Q: The starting design is a 92-residue minibinder against S-adenosylmethionine decarboxylase from Ktedonobacteria.

Target: MTTPPVGLHILSELYDCERVGKIDKQTLSEKVAQLVRENQLTQIGALYHEFEGGGITAVIPLAESHIALHTWPELAYVTLEVYVCNYTRDNSNAARNVHQAIAELFAPGRMQTHELTR

Starting binder: GNGGTGLGRLDAARAARALRALADELEDPDHREVFEAAAEAVLDPAKLERLFQLLPKMENLELEKKYFVYIQVYEVYPEAGFRVLEEIERQQ

Structure prediction before any mutation:
Amino acid sequence: MTTPPVGLHILSELYDCERVGKIDKQTLSEKVAQLVRENQLTQIGALYHEFEGGGITAVIPLAESHIALHTWPELAYVTLEVYVCNYTRDNSNAARNVHQAIAELFAPGRMQTHELTR
Amino acid sequence: GNGGTGLGRLDAARAARALRALADELEDPDHREVFEAAAEAVLDPAKLERLFQLLPKMENLELEKKYFVYIQVYEVYPEAGFRVLEEIERQQ
Repeated sequence: MTTPPVGLHILSELYDCERVGKIDKQTLSEKVAQLVRENQLTQIGALYHEFEGGGITAVIPLAESHIALHTWPELAYVTLEVYVCNYTRDNSNAARNVHQAIAELFAPGRMQTHELTR
Repeated sequence: GNGGTGLGRLDAARAARALRALADELEDPDHREVFEAAAEAVLDPAKLERLFQLLPKMENLELEKKYFVYIQVYEVYPEAGFRVLEEIERQQ
């Protein structure tokens, strides 16, 4: 396994997201794109897949990073990942900022965050 | 303690369904083969080597669809997911 420039995964479990089932795929896509722009990151693609029952899996590649999220409306639960390649030292702040902004969209009652490096 | 408290992973059945649904939308049979192999691998880790051998067939696929393969595999098997991500990066 290759270990090029250190990657940082910011991974969160969002609990008690009671309104997550009311956020449709289109609205979520628009809000995430706006938050990415507001944090001076460059979105280069997005794929939003909606499951029967309303759950969403999304992946949003950015220049030298990506965002992934999964929602389970039946559990009021969201997982959120922001990965950044630390090819430059300053990418971590933008990643943490956009992570926090996206997490706030779901208004979690409780959140657990883990950072992993690879 | 592993029931959704750690990294918040998708279960394998949901990942496989998403991969197969997107495979059905793809026009290129090589791209479909990669997505089907990923769906099989998330259900059965013995199939991971076949997935890895097929990854070059997605070179001309849109980046977000490559990343969709990555994230579904990553959610079930993180080290296998990193292997997919490394290949995506090589293709770019």

How does it sit?

A: It lies across the target's β-strands. On binder helix 1, R14 rests against target F51 and W72. Helix 4 lays L63, E64, Y67 and F68 over a largely nonpolar patch around target L47, V59 and P61, while Y70 hydrogen-bonds to target E81. From helix 5, F82 reaches target H9 and R118. All structures and binding outcomes here are computed, not measured.

Q: What does E89I do in the opening round?

A: Predicted binding is about the same. The helix 5 glutamate only grazes target Y83, and isoleucine finds no lasting partner, so little seems to be at stake. The starting design remains the incumbent, the best so far.

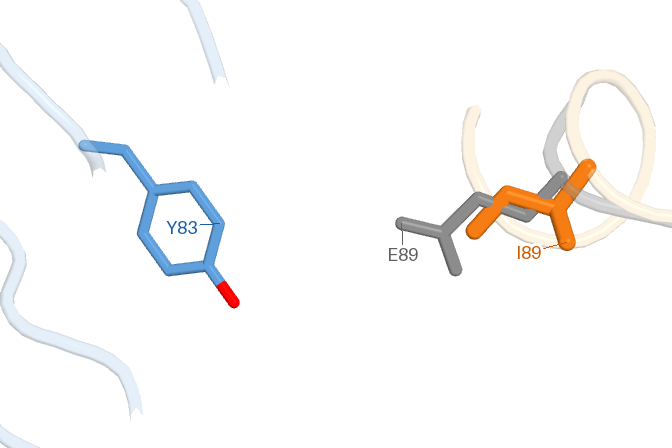
E89I near target Y83, with the old side chain gray, the new one orange and the target blue. These views use one predicted model apiece and draw its polar contacts as dashes; only those that persist from model to model count as bonds in the text.

Q: What about A18G, in helix 1?

A: It is predicted to boost binding and is carried forward. Alanine sits against target H49 and F51, which glycine hardly reaches, and binder F68 loses contact with target V59. Removing the methyl may let the helix settle beside those rings, but the contacts alone don't explain the gain.

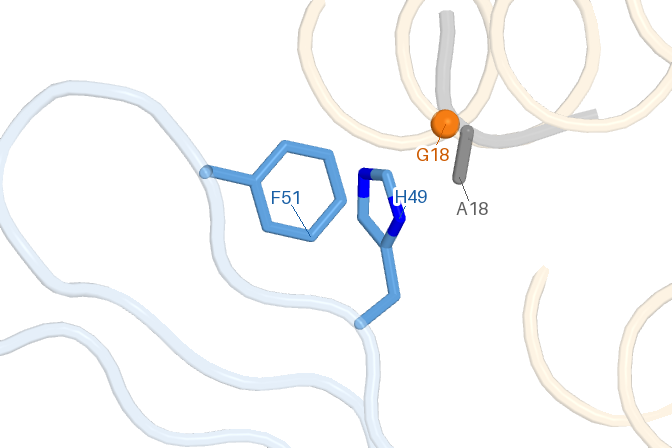
A18G beside target H49 and F51.

Q: And Y70T, in helix 4?

A: Predicted binding is weaker, so Y70 stays. Tyrosine lies against target H66 and E81 and hydrogen-bonds to the glutamate. Threonine also has a hydroxyl but holds neither partner, probably because it is too short.

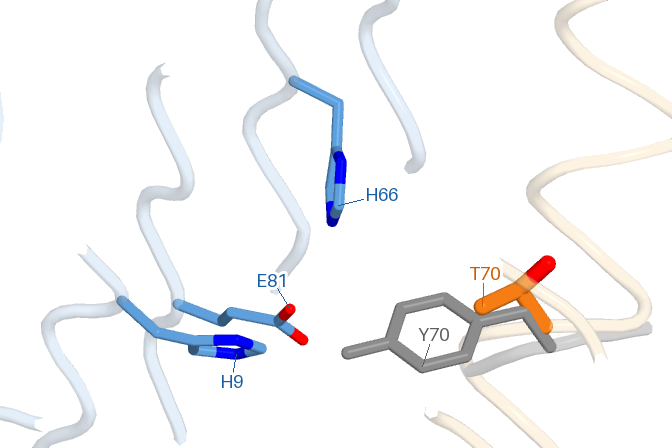
Y70T with target H9, H66 and E81.

Q: How does Q72Y fare on the same helix?

A: It is predicted to diminish binding sharply and is dropped. Glutamine skims target F51, T57 and H70, whereas tyrosine presses on T57 and H70 and hydrogen-bonds to T57. Meanwhile, binder L22 loses target H49. The bulky ring may gain local contact at the expense of the wider fit.

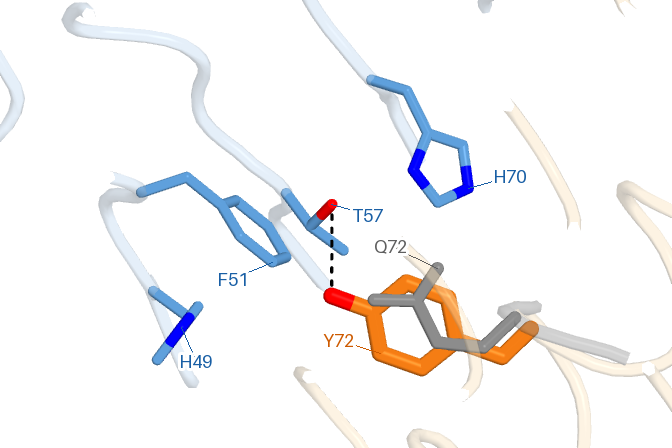
Q72Y among target H49, F51, T57 and H70.

Q: What happens with E64L, earlier in helix 4?

A: Predicted binding is far weaker, and E64 stays. Leucine keeps the glutamate's contacts with target A46, L47 and P61 and adds G45, but the binder shifts. Helix 1 gains some contacts, while binder L22, L63 and Y67 lose target H49, P61 and V59, respectively. Despite its nonpolar neighbors, glutamate may help set the binder's position by favoring an orientation that leaves its charge in water.

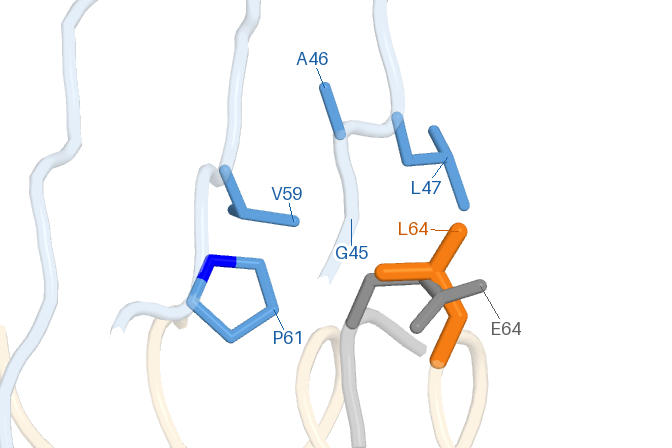
E64L against target G45, A46, L47, V59 and P61.

Q: And its neighbor, with K65R?

A: Predicted binding hardly moves, so the incumbent stands. Arginine rests on target L47, which lysine only brushes, but this charge-preserving substitution brings no evident benefit.

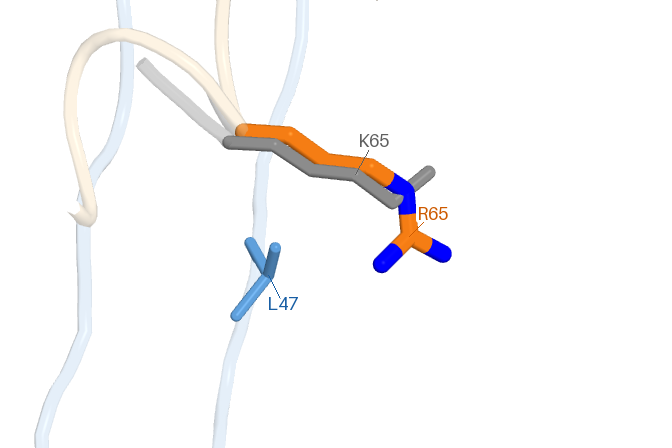
K65R beside target L47.

Q: What does E75Y do, farther along helix 4?

A: It leaves predicted binding about level and is not kept. Tyrosine retains the glutamate's contact with target H70 and adds T79, while binder Q72 gains a hydrogen bond to target T57. There seems to be room for a ring here, but no need for one.

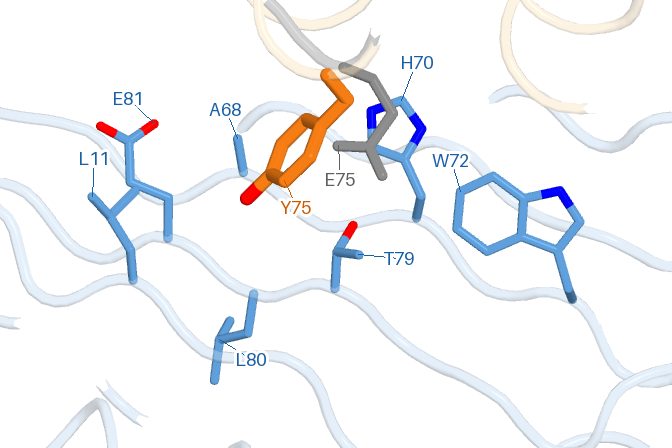
E75Y with nearby target residues, including H70, W72 and T79.

Q: How about I71A, also in helix 4?

A: Predicted binding is stronger, and this becomes the incumbent. Isoleucine contacts target V59, A68 and H70; alanine gives up that packing and makes a backbone hydrogen bond to H70. Binder L7 now meets target W72, and binder Q72 hydrogen-bonds to target T57 as binder R14 loses its own bond there. A smaller side chain plausibly lets the helix approach the strands more closely.

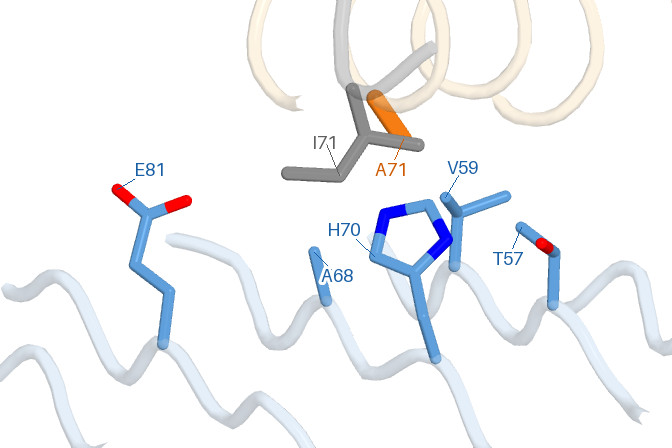
I71A facing target T57, V59, A68, H70 and E81.

Q: What comes of E64F+Y67T?

A: The pair is predicted to diminish binding greatly and is discarded. In the incumbent, these helix 4 residues flank target P61, with binder Y67 also covering target V59 and H66. The variant cannot be placed reliably, so its contacts are unknown, and the loss can't be assigned to either substitution.

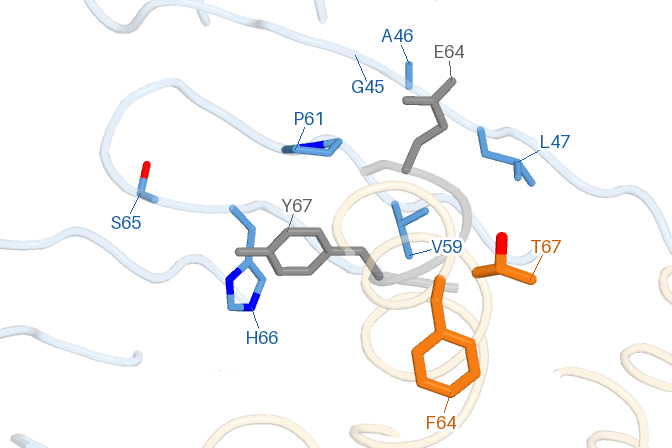
E64F+Y67T laid onto the earlier design's pose, near target L47, V59, P61 and H66.

Q: And R14S+Y67L?

A: Predicted binding is much weaker, leaving the incumbent in place. Binder R14 lies against target F51 and W72 and hydrogen-bonds to the target's T71 backbone, while binder Y67 covers the patch around target P61. Shortening both may loosen helices 1 and 4 together, though no dependable pose emerges to show it.

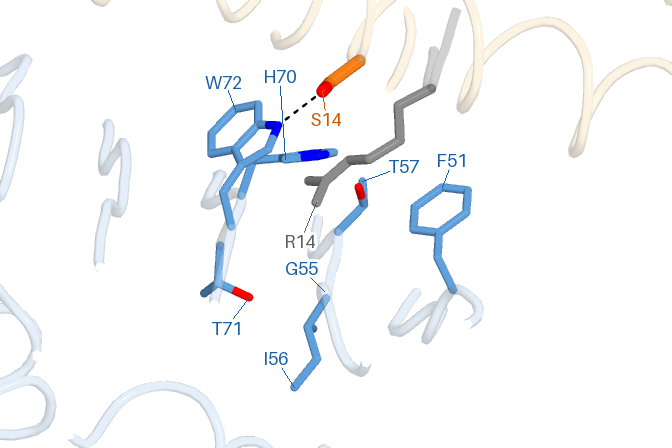
R14S with target residues including F51, T57, T71 and W72.

Q: What about E64Y+F68I?

A: Here too predicted binding is far weaker, and neither substitution is kept. Both original helix 4 residues touch target L47, and binder F68 extends to target H49 and T57. Branched isoleucine may be a poor substitute for that flat ring, but the variant's placement is uncertain and F68I is not tested alone.

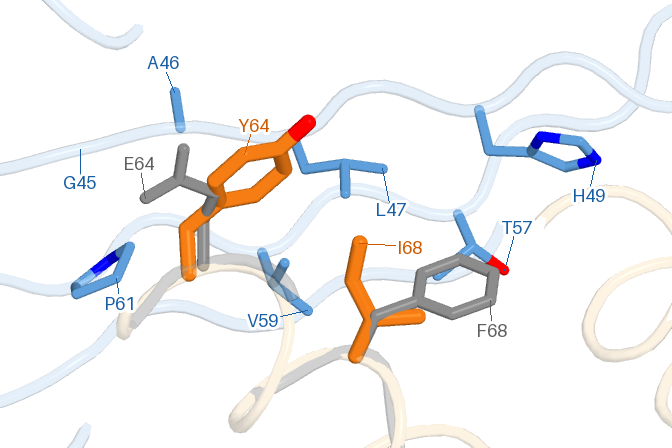
E64Y+F68I laid onto the earlier design's pose, near target L47, H49, T57 and P61.

Q: What does R14I do by itself?

A: It is predicted to diminish binding severely, so R14 stays. Isoleucine still touches target F51 but loses W72 and the hydrogen bond to the T71 backbone. This site appears to suit arginine's reach and its flat, hydrogen-donating tip, which can lie beside aromatic rings.

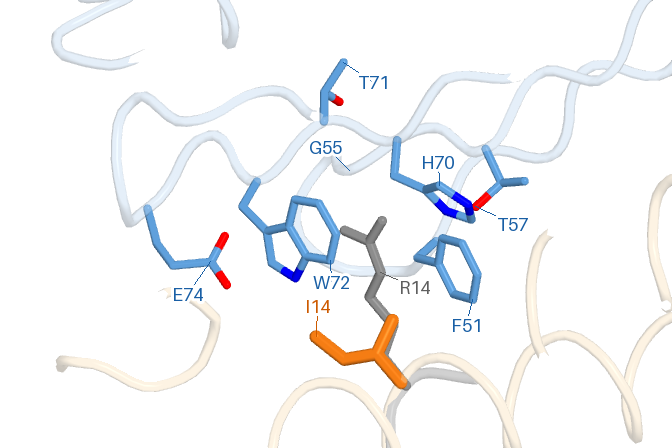
R14I among target residues including F51, T71 and W72.

Q: How does the round with D11K+Y74H go?

A: The pair is predicted to boost binding, and both join the incumbent. On helix 1, aspartate hardly reaches target W72, whereas lysine lies along W72 and Y77 and hydrogen-bonds to Y77. On helix 4, tyrosine rests on target L11, while histidine only skims L11 and E81. Binder Q72 also settles against target T57, and binder L7 leaves target W72. Lysine's long chain and charged tip suit aromatic neighbors, but neither substitution is isolated, so the credit belongs to the pair.

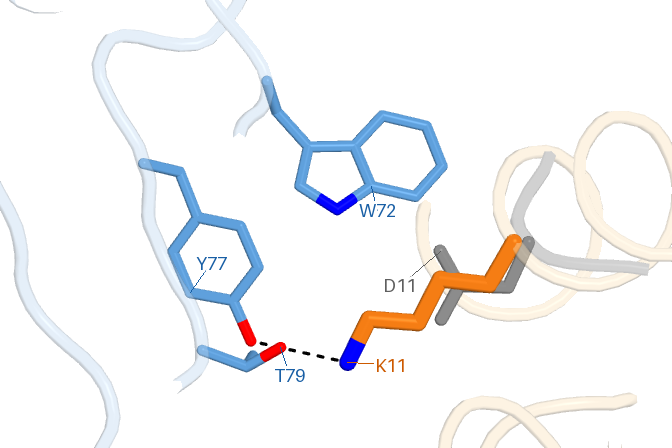
D11K beside target W72, Y77 and T79.

Q: And L10A+Q72S?

A: Predicted binding is essentially unchanged, and the pair is set aside. On helix 1, alanine sits against target W72, which leucine only grazes. Serine gives up the glutamine's packing and hydrogen bond with target T57. Binder E75 trades its hold on target T79 for a hydrogen bond to H70, and binder L22 loses target H49. These changes may be minor or may offset each other.

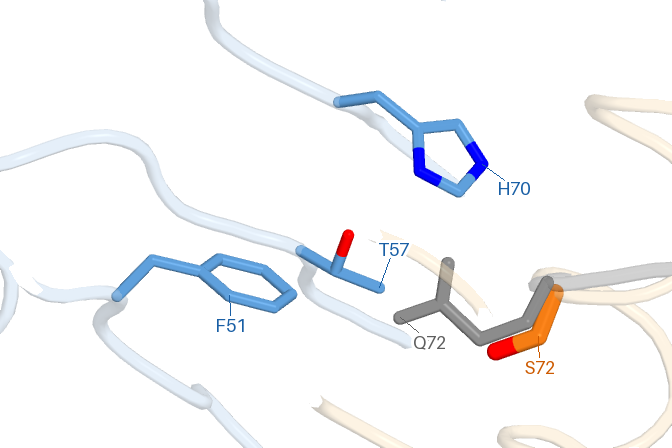
Q72S near target F51, T57 and H70.

Q: What happens with E75A?

A: Predicted binding holds steady, and the incumbent keeps E75. The glutamate by now touches target H70 and T79 and hydrogen-bonds to W72 and T79; alanine retains only the H70 contact. Those bonds may do little more than repay the cost of taking a charged group out of water.

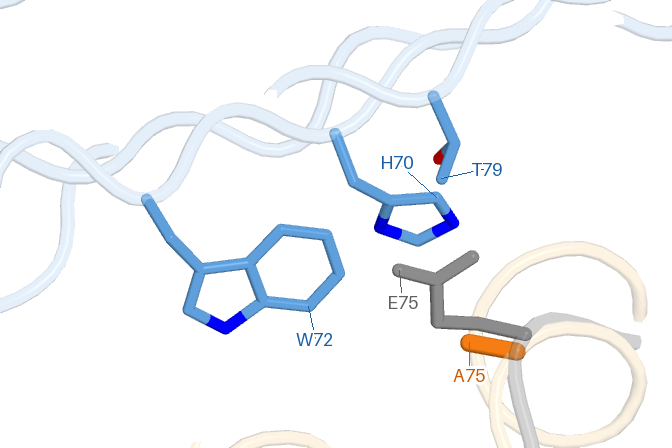
E75A with target H70, W72 and T79.

Q: What about F82Y, in helix 5?

A: It makes no clear difference to predicted binding, so F82 remains. Phenylalanine contacts target H9 and L116. Tyrosine keeps H9 and adds a hydrogen bond to it but loses L116, possibly an even trade.

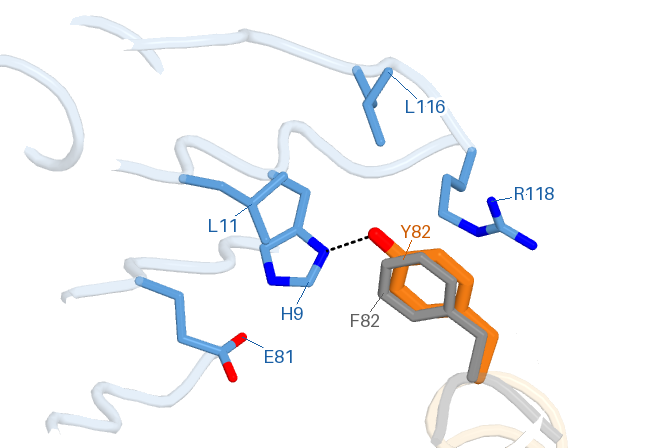
F82Y among target H9, L11, E81, L116 and R118.

Q: How does Q72N fare?

A: Predicted binding is similar, and Q72 stays. The shorter asparagine loses the hydrogen bond to target T57 and only brushes T57 and H70. Binder R14 may compensate, meeting target G55 and hydrogen-bonding to T57 and the I56 backbone, although binder L22 slips off target L47.

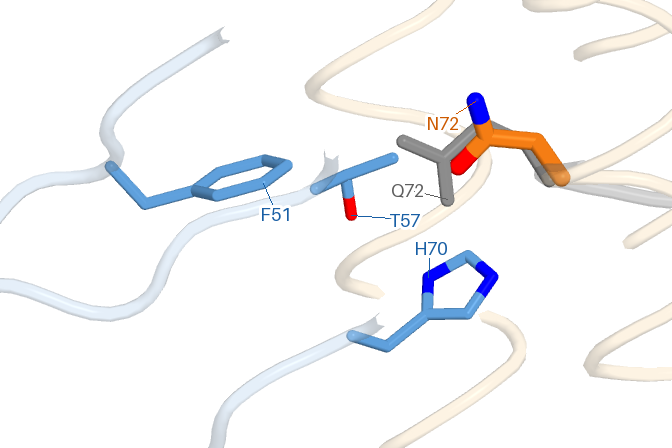
Q72N beside target F51, T57 and H70.

Q: And H74M?

A: It leaves predicted binding much as it is and is not adopted. Methionine makes the nonpolar contact with target L11 that histidine scarcely manages, which suggests that this contact matters little.

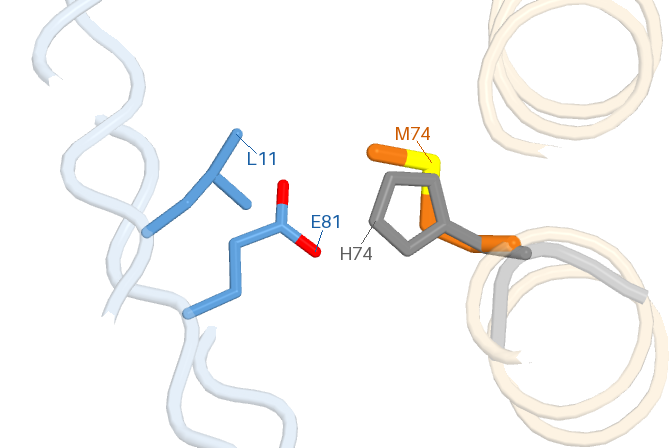
H74M near target L11 and E81.

Q: Which design is best overall?

A: The one carrying D11K+A18G+I71A+Y74H, whose predicted binding is far stronger than the starting design's, with a confidently modelled interface.

Its sequence: GNGGTGLGRLKAARAARGLRALADELEDPDHREVFEAAAEAVLDPAKLERLFQLLPKMENLELEKKYFVYAQVHEVYPEAGFRVLEEIERQQ

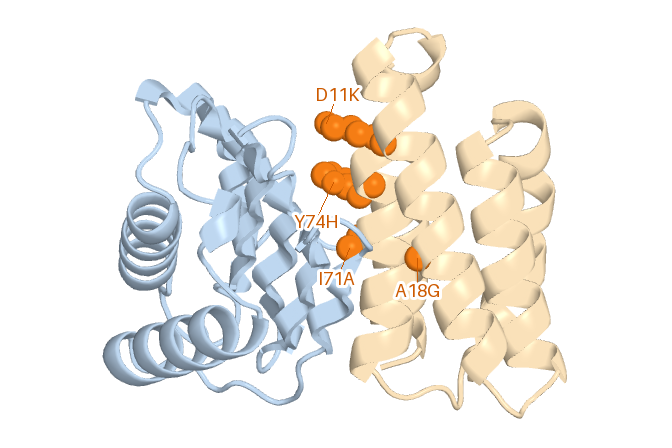
The whole final complex, with the target pale blue, the binder pale orange and side chains that differ from the start as orange spheres.

Q: What does this target want from a binder?

A: On binder helix 1, the predictions favor long, positive side chains beside the target's aromatic rings: R14 at target F51 and W72, and K11, supported only together with H74, at target W72 and Y77. On helix 4, they favor glutamate at 64 beside target L47 and P61, and tyrosine at 70 to reach target E81. Binder Y67 and F68 cover the nonpolar patch and seem worth keeping aromatic, though that evidence comes only from paired substitutions. Small residues are favored at binder positions 18 and 71, while 65, 74, 75, 82 and 89 tolerate the alternatives tried.

The predictions argue against shortening binder R14 or Y70, making position 64 hydrophobic, or putting a bulky ring at 72, even where doing so adds local contact.